Engineer: The target is the FAD assembly factor SdhE from Gammaproteobacteria: MSVRSETFRRIQWQCRRGLNEVEVILIPFLEQQFEQLSSEEQQTFEVLLANEDMDLFDWFTRRAVSDEDSVQLLVEKILSCVESKF

The starting binder is a nanobody: QVQLVESGGGLVQAGGSLRLSCAASGSISFFLIMGWYRQAPGKQRELVAAIRIDGITKYADSVKGRFTLSRDNAKNTVYLQMNSLKPEDTAVYYCNVRLFNEYWGQGTQVTVSS

The predicted pose of the binder on its target:
């Protein structure tokens, strides 16, 4: 991965949040994992980014789950990048 | 830009107790997993205990019932209460905290004399 696409840079901008606690999850996931996601999963990531920071924070800290199954599956995938060695 | 400050190690008689603390500071205000590993001379580093942000906790079999791990998310701190210590618990104990990156403390010596 030597050149970032315009689509990637747009999504990277969307990962910048008013709440730092969400940003510290989103940006490393984007950089390390996003391009290995399926097209469907990449589209779900954009849906995820449309949610409010406090909802994202609650999901990432396991205080709540998303009502949208595809979004919750992606949240679990994001968390599993860290938790898989638990 | 994560600093880990470990404290609470030292020399203790068998049967005694110690409480280890590890406070994380810097640009990251929380970690999904926090815990402790240990390494005795001539042995590989092993997990002692780990705790998820939601409180789910895992212990090595050798410490179950004697050690209690807890975390204070507001202080970004993890604690290991070590009771009924044995000479075989003698090791350097390393704080470990994880988000997408993993961070290690410098280690604190725990020595249990018989």
């Amino acid at each position: 991965m030597s050149v970032r696409s315009e689509t990637f840079r747009r999504i990277q901008w969307q990962c910048r949040r008013g709440l730092n606690e969400v940003e510290v999850i989103l940006i490393p996931f984007l950089e390390q994992q996003f391009e290995q996601l399926s097209s469907e999963e990449q589209q779900t990531f954009e849906v995820l980014l449309a949610n409010e920071d406090m909802d994202l924070f609650d999901w990432f800290t396991r205080r709540a789950v998303s009502d949208e199954d595809s979004v919750q599956l992606l949240v679990e995938k994001i968390l599993s990048c860290v938790e898989s060695k638990f | 830009q994560v600093q880990l400050v470990e404290s609470g190690g030292g020399l203790v008689q068998a049967g005694g107790s110690l409480r280890l603390s590890c406070a994380a500071s810097g640009s990251i205000s929380f970690f999904l997993i926090m815990g402790w590993y240990r390494q005795a001379p001539g042995k590989q580093r092993e997990l002692v205990a780990a705790i998820r942000i939601d409180g789910i906790t895992k212990y090595a079999d050798s410490v179950k019932g004697r050690f209690t791990l807890s975390r204070d998310n507001a202080k970004n701190t993890v604690y290991l209460q070590m009771n009924s210590l044995k000479p075989e618990d003698t090791a350097v104990y390393y704080c470990n905290v994880r988000l997408f990156n993993e961070y290690w403390g410098q280690g604190t010596q725990v020595t249990v004399s018989s």

Where does it sit?

Analyst: On a mostly helical surface. Numbering each chain sequentially, the binder's CDR1 and CDR3 cover target residues including Glu21, Ile25, Phe29 and Val82, while CDR2 meets the target's Arg62, Glu83 and Phe86. All structures and binding effects here are computed, not measured. Each variant is compared with the baseline, the best design so far.

Engineer: Binder Phe30 rests against target Glu21, Ile25 and Thr61. Is the F30I variant predicted to bind more tightly?

Analyst: Yes, more tightly, and it becomes the baseline. Ile30 lies against target Phe57, and binder Ser29 gains a backbone hydrogen bond to target Glu21. A smaller hydrophobic side chain may let CDR1 settle better.

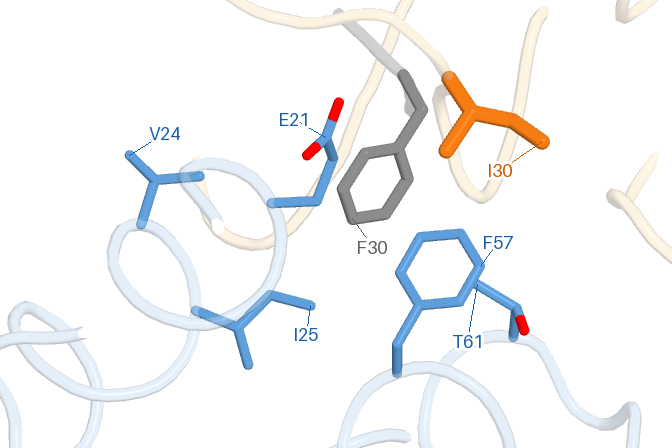
F30I near target Glu21, Ile25, Phe57 and Thr61, with the old side chain gray, the new one orange and target residues blue. Each close-up shows one of several predicted models, with close polar atoms joined by dashes; the text counts only contacts that most of the models share.

Engineer: Binder Phe100 touches target Pro28, Phe29 and Cys81. What does F100G do to the strength of the complex?

Analyst: Nothing notable in the prediction, so the baseline stays. Glycine only grazes the target, but binder Leu32 and Leu99 pick up contacts, which may compensate.

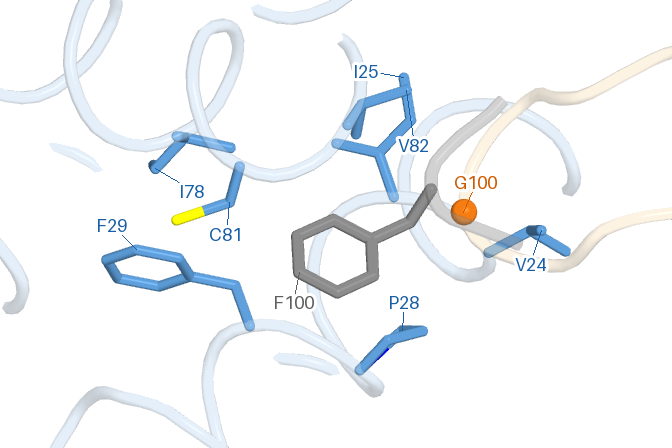
F100G beside target Ile25, Pro28, Phe29 and Cys81.

Engineer: Binder Leu32 sits against target Val82. With L32T, would the binder hold on more firmly?

Analyst: No, far less firmly, by the prediction. Threonine still reaches target Val82, but binder Ile33 no longer does. A short, polar side chain probably suits this hydrophobic spot poorly.

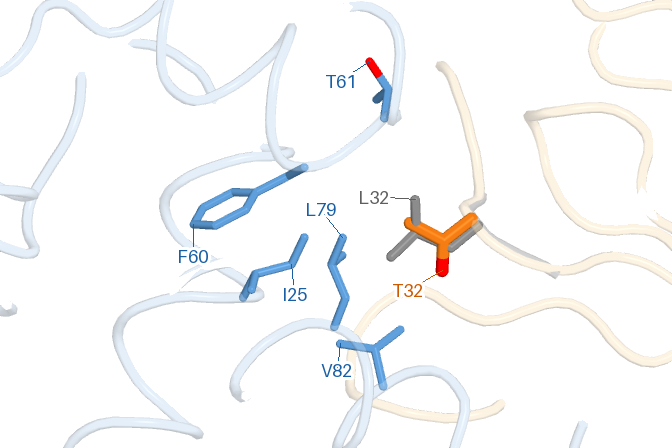
L32T among target Ile25, Leu79 and Val82.

Engineer: Binder Ser29 hydrogen-bonds to target Glu21, and Phe100 still meets target Pro28, Phe29 and Cys81. Does S29N+F100W bring about stronger binding?

Analyst: Yes, stronger binding is predicted, and both substitutions join the baseline. Asn29 keeps serine's hydrogen bonds, while Trp100 adds target Ile25, Gln32 and Val82. The broader ring is a plausible cause, though the pair's effects cannot be separated.

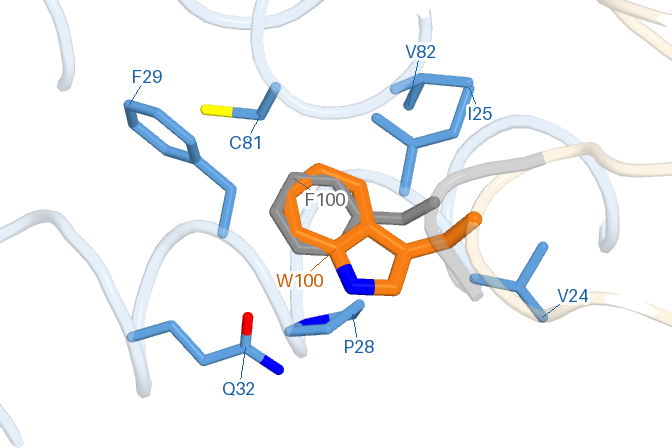
F100W with target Ile25, Pro28, Phe29, Gln32, Cys81 and Val82.

Engineer: Binder Ile33 touches target Glu83 and Phe86. So does binder Arg52, which forms a salt bridge with that glutamate but lies near the target's positive Arg62. Is I33V+R52Q going to bind worse?

Analyst: Yes, it is predicted to be worse. Val33 keeps only target Phe86, and Gln52 hardly reaches target Glu83. Losing the salt bridge may outweigh any relief of repulsion, but either substitution could be responsible.

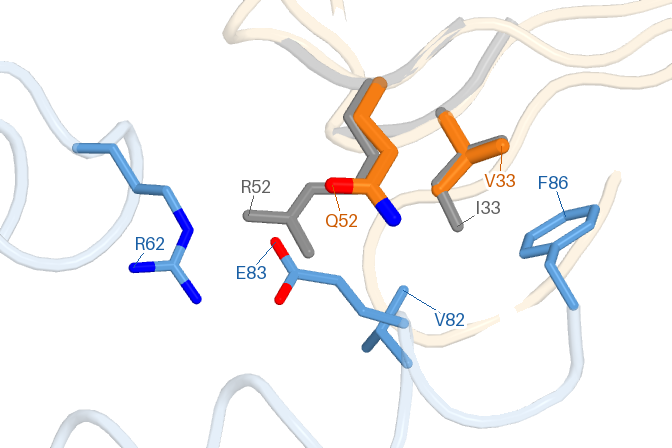
I33V+R52Q near target Arg62, Glu83 and Phe86.

Engineer: Binder Leu99 lies against target Glu21, Val24 and Ile25. Would I33L+L99V, which also replaces that same Ile33, be preferred for engaging the target?

Analyst: No, the baseline is predicted to bind better. Leu33 loses target Glu83 and Val99 loses target Glu21. Both remain hydrophobic, so shape and reach probably matter at one position or both.

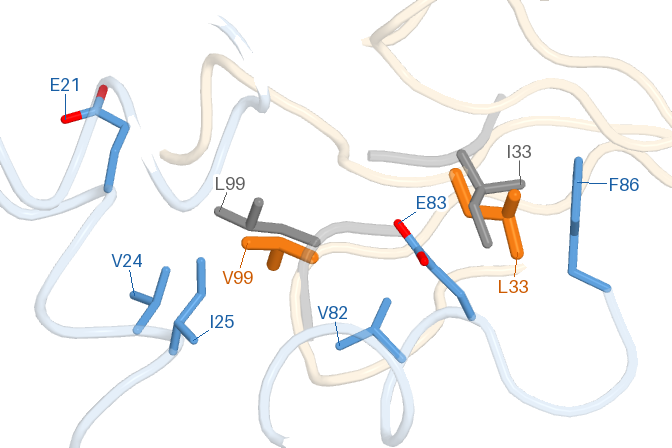
I33L+L99V with target Glu21, Val24, Ile25, Glu83 and Phe86.

Engineer: Does R52Y, replacing the binder arginine that pairs with target Glu83, bind more tightly?

Analyst: No, less tightly in the model. Tyrosine touches target Glu83 and Phe86 but cannot form a salt bridge, and binder Ile56 comes off that phenylalanine. The charge pair seems worth having despite the nearby target Arg62.

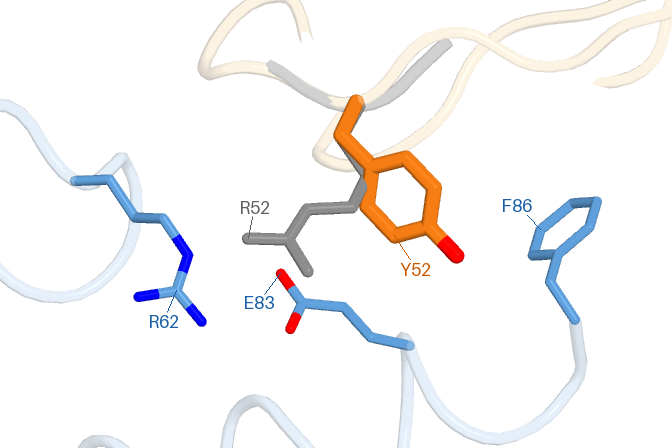
R52Y beside target Arg62, Glu83 and Phe86.

Engineer: Binder Ser27 makes a backbone hydrogen bond to target Asn20. What does S27L do to the complex?

Analyst: Its predicted strength hardly changes, so serine stays. Leucine keeps the bond, as one might expect when it comes from the backbone.

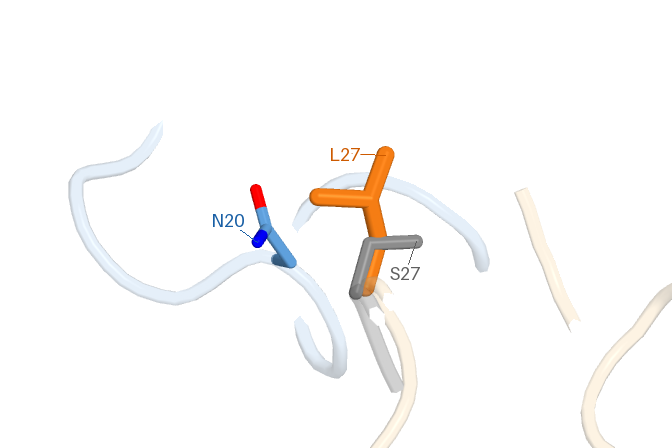
S27L next to target Asn20.

Engineer: With L99F, in place of the binder leucine on target Glu21, Val24 and Ile25, would the grip be firmer?

Analyst: No, the predicted grip is looser. Phenylalanine touches the same three residues, so the contacts do not explain the loss.

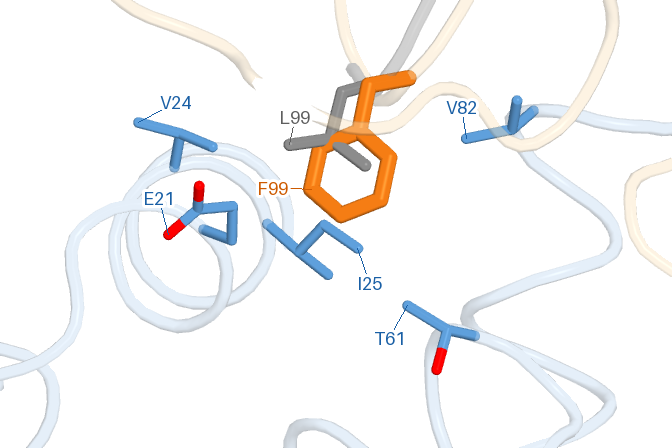
L99F among target Glu21, Val24 and Ile25.

Engineer: Binder Arg98 leans on target Val82. Does R98K lead to stronger binding?

Analyst: Yes, the model has it stronger, and this is the new baseline. Lys98 lies against target Lys85 and hydrogen-bonds to its backbone. Binder Ile33 now touches that residue too, and the backbones of binder Leu99 and Trp100 bond to it. Since the positive charge is retained, the gain probably comes from how the slimmer side chain lets CDR3 sit.

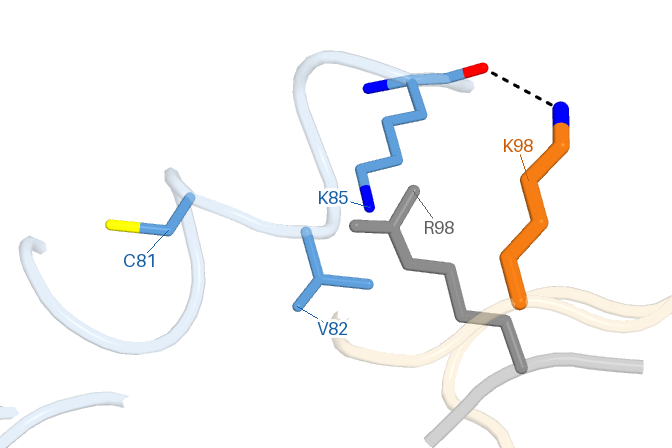
R98K near target Cys81, Val82 and Lys85.

Engineer: In this baseline, binder Asn29 touches and hydrogen-bonds to target Asn20 and Glu21. Is N29Y going to bind worse?

Analyst: Yes, worse by the prediction. Tyrosine touches both but bonds to neither, and binder Ser27, Ile28 and Ile30 each lose a contact. A compact polar side chain seems to fit this polar edge better.

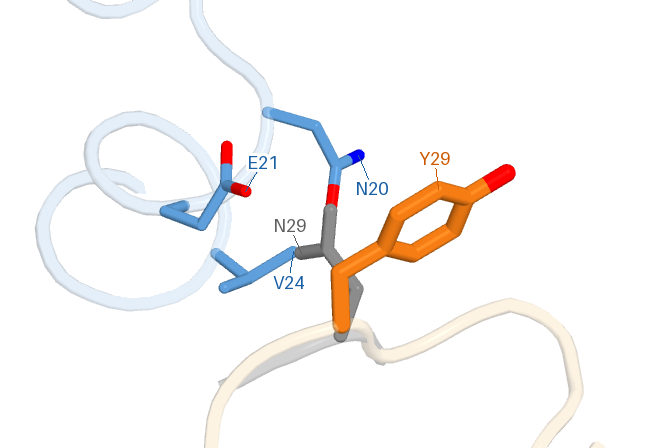
N29Y with target Asn20, Glu21 and Val24.

Engineer: Binder Ser27 bonds through its backbone to target Asn20, and binder Ile56 rests on target Phe86. Would S27G+I56T be preferred?

Analyst: No, the prediction favors the baseline. Both contacts survive, but binder Asn29 trades its bonds to target Asn20 and Glu21 for a backbone bond to the glutamate. Glycine may loosen CDR1, or threonine may be too polar beside the ring.

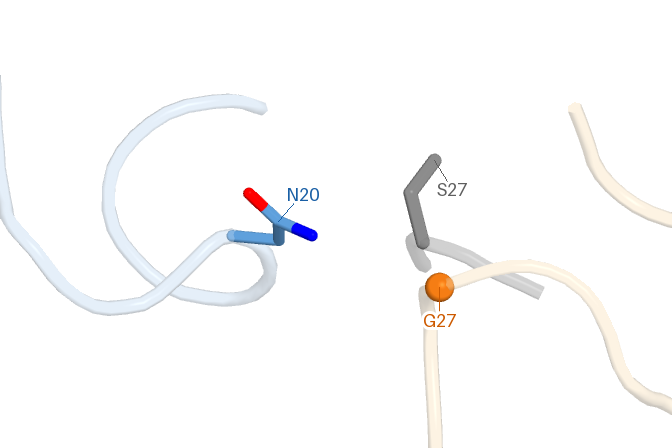
S27G near target Asn20, with the old binder laid onto the new pose.

Engineer: Binder Trp100 now covers target Pro28, Phe29, Gln32, Cys81 and Val82, and hydrogen-bonds to the backbone of target Ile25 and, through its own backbone, to target Lys85. Does W100L bind more tightly?

Analyst: No, far less tightly in the prediction. Leucine touches target Ile25, Pro28, Phe29 and Val82 but loses the rest, including both bonds. Given that glycine matched phenylalanine earlier, bulk alone seems insufficient, and tryptophan's reach and ring NH may be what count.

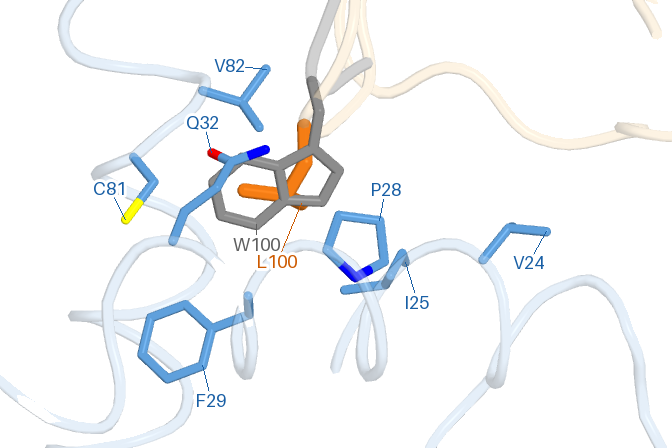
W100L among target Ile25, Pro28, Phe29, Gln32, Cys81 and Val82.

Engineer: Binder Asp54 sits against target Arg62. What does D54W do to the complex?

Analyst: It is predicted to weaken it greatly. No reliable pose emerges, so the new contacts are unknown. Swapping a small acidic residue for a bulky ring beside an arginine could cost both charge attraction and fit.

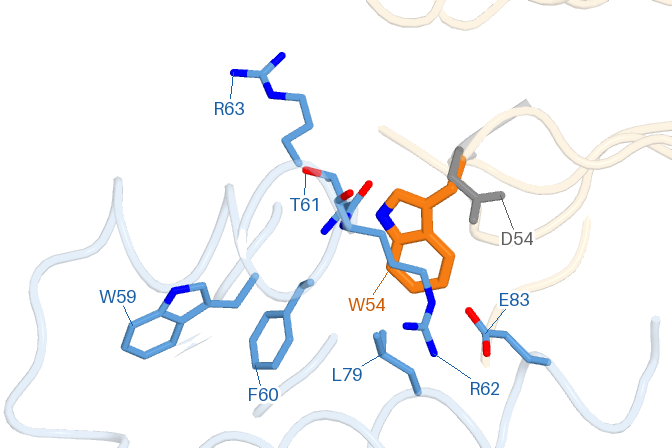
D54W near target Thr61, Arg62 and Arg63, with the variant laid onto the earlier design's pose.

Engineer: With I56V, at the binder's contact with target Phe86, would it hold on more firmly?

Analyst: No, about as firmly in the model, so isoleucine stays. Valine still reaches the ring, suggesting that the extra carbon adds little.

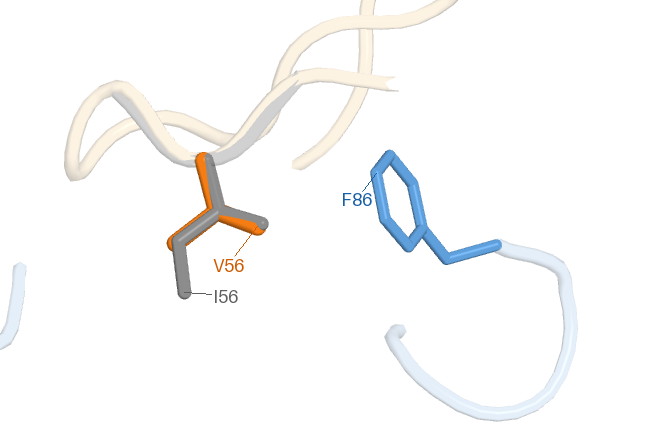
I56V against target Phe86.

Engineer: Binder Asn29 bonds to target Asn20 and Glu21, and binder Trp100 spans target Pro28 to Val82 across their helices. Does N29K+W100V bring about stronger binding?

Analyst: No, predicted binding weakens sharply. Lys29 makes only a backbone bond to target Glu21, with no salt bridge, and Val100 touches only target Ile25. Both positions lose contacts, so this variant cannot apportion the cost.

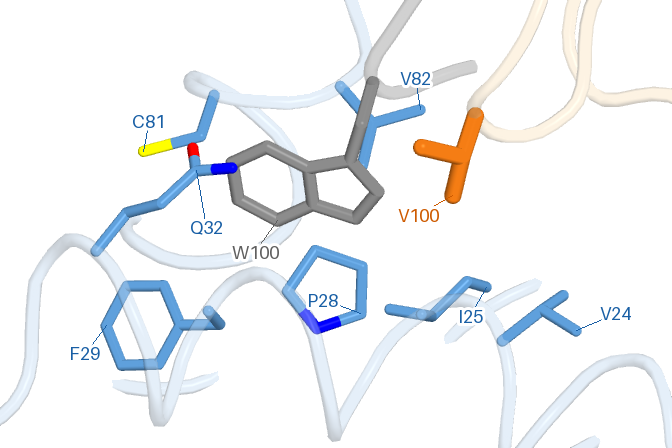
W100V with target Ile25, Pro28, Phe29, Gln32, Cys81 and Val82.

Engineer: Binder Ile30 now lies against target Glu21 and Ile25. Is I30N going to bind worse?

Analyst: Yes, far worse by the prediction. Asparagine hydrogen-bonds to target Glu21 and touches target Phe57, but leaves target Ile25, while binder Asn29 loses its hold on target Asn20. The new bond apparently cannot replace hydrophobic packing.

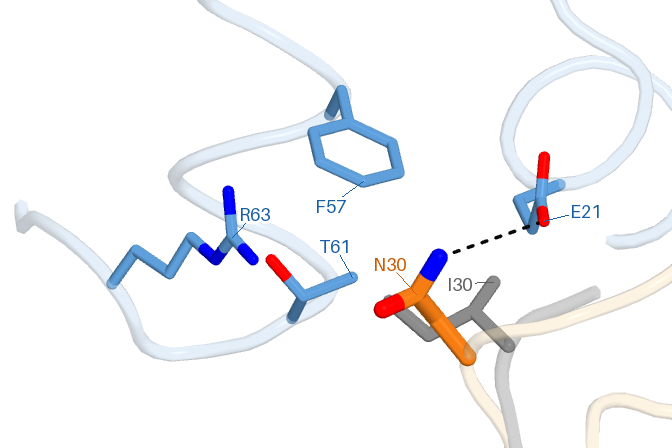
I30N near target Glu21, Phe57 and Thr61, with the old binder laid onto the new pose.

Engineer: Would W100V alone be preferred, replacing the binder ring on target Pro28, Phe29, Gln32, Cys81 and Val82?

Analyst: No, the baseline is predicted to bind far better. Valine again touches only target Ile25, probably being too short to span the patch. This substitution suffices for a large loss without N29K.

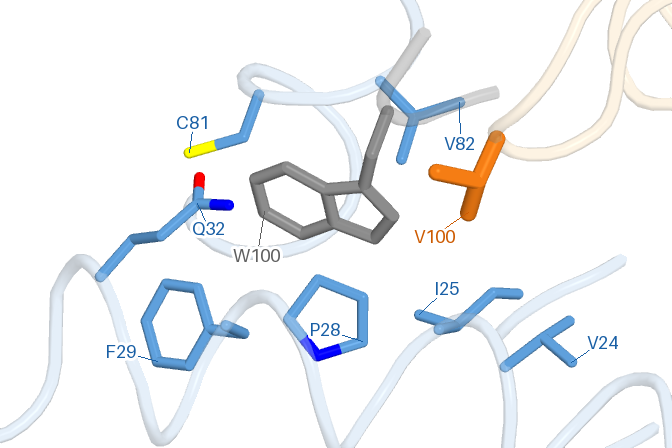
W100V beside target Val24, Ile25, Pro28, Phe29 and Val82.

Engineer: Binder Arg52 pairs with target Glu83, and binder Lys58 hydrogen-bonds to the backbone of target Phe86. Both touch its ring. Does R52Y+K58Y bind more tightly?

Analyst: No, much less tightly in the prediction, and without a trustworthy pose. R52Y alone cost less on an earlier baseline, so losing the lysine may add to the damage, but that is uncertain.

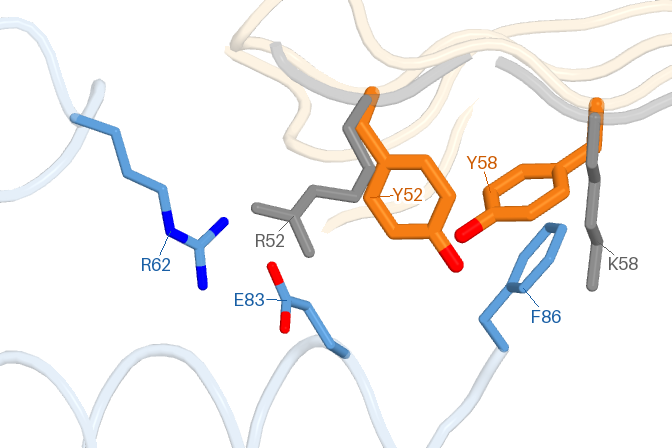
R52Y+K58Y near target Arg62, Glu83 and Phe86.

Engineer: Which design comes out best overall?

Analyst: S29N+F30I+R98K+F100W, which has a confidently modelled interface and is predicted to bind far better than the start: QVQLVESGGGLVQAGGSLRLSCAASGSINIFLIMGWYRQAPGKQRELVAAIRIDGITKYADSVKGRFTLSRDNAKNTVYLQMNSLKPEDTAVYYCNVKLWNEYWGQGTQVTVSS

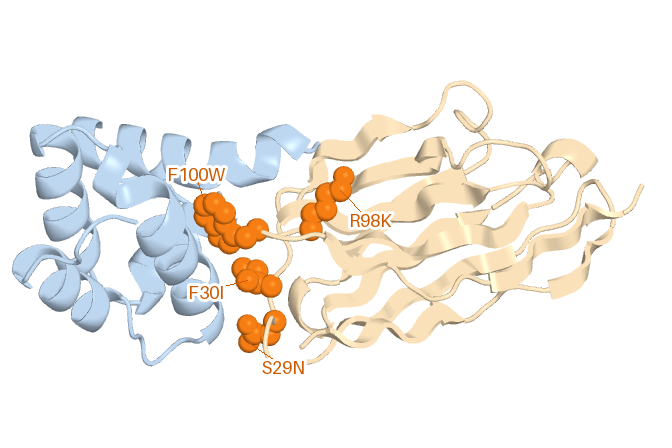
The whole final complex, with the target pale blue, the binder pale orange and side chains that differ from the start as orange spheres.

Engineer: What does this target want from a binder?

Analyst: In CDR3, the predictions favor tryptophan at 100 across the patch around target Phe29 and Cys81, leucine at 99 on target Val24 and Ile25, and lysine at 98 by target Lys85. In CDR1, they favor a compact hydrogen-bonding residue at 29 for target Asn20 and Glu21, and aliphatic residues at 30 and 32. In CDR2, they favor arginine at 52 for target Glu83 and aspartate at 54 beside target Arg62. Binder Ile33, Ile56 and Lys58 surround target Phe86, though only 56 is varied alone, and it accepts valine. Position 27 tolerates leucine.

The predictions argue against polar residues at 30 or 32, leucine or valine in place of Trp100, and the aromatic replacements tried at 29, 52, 54 and 99.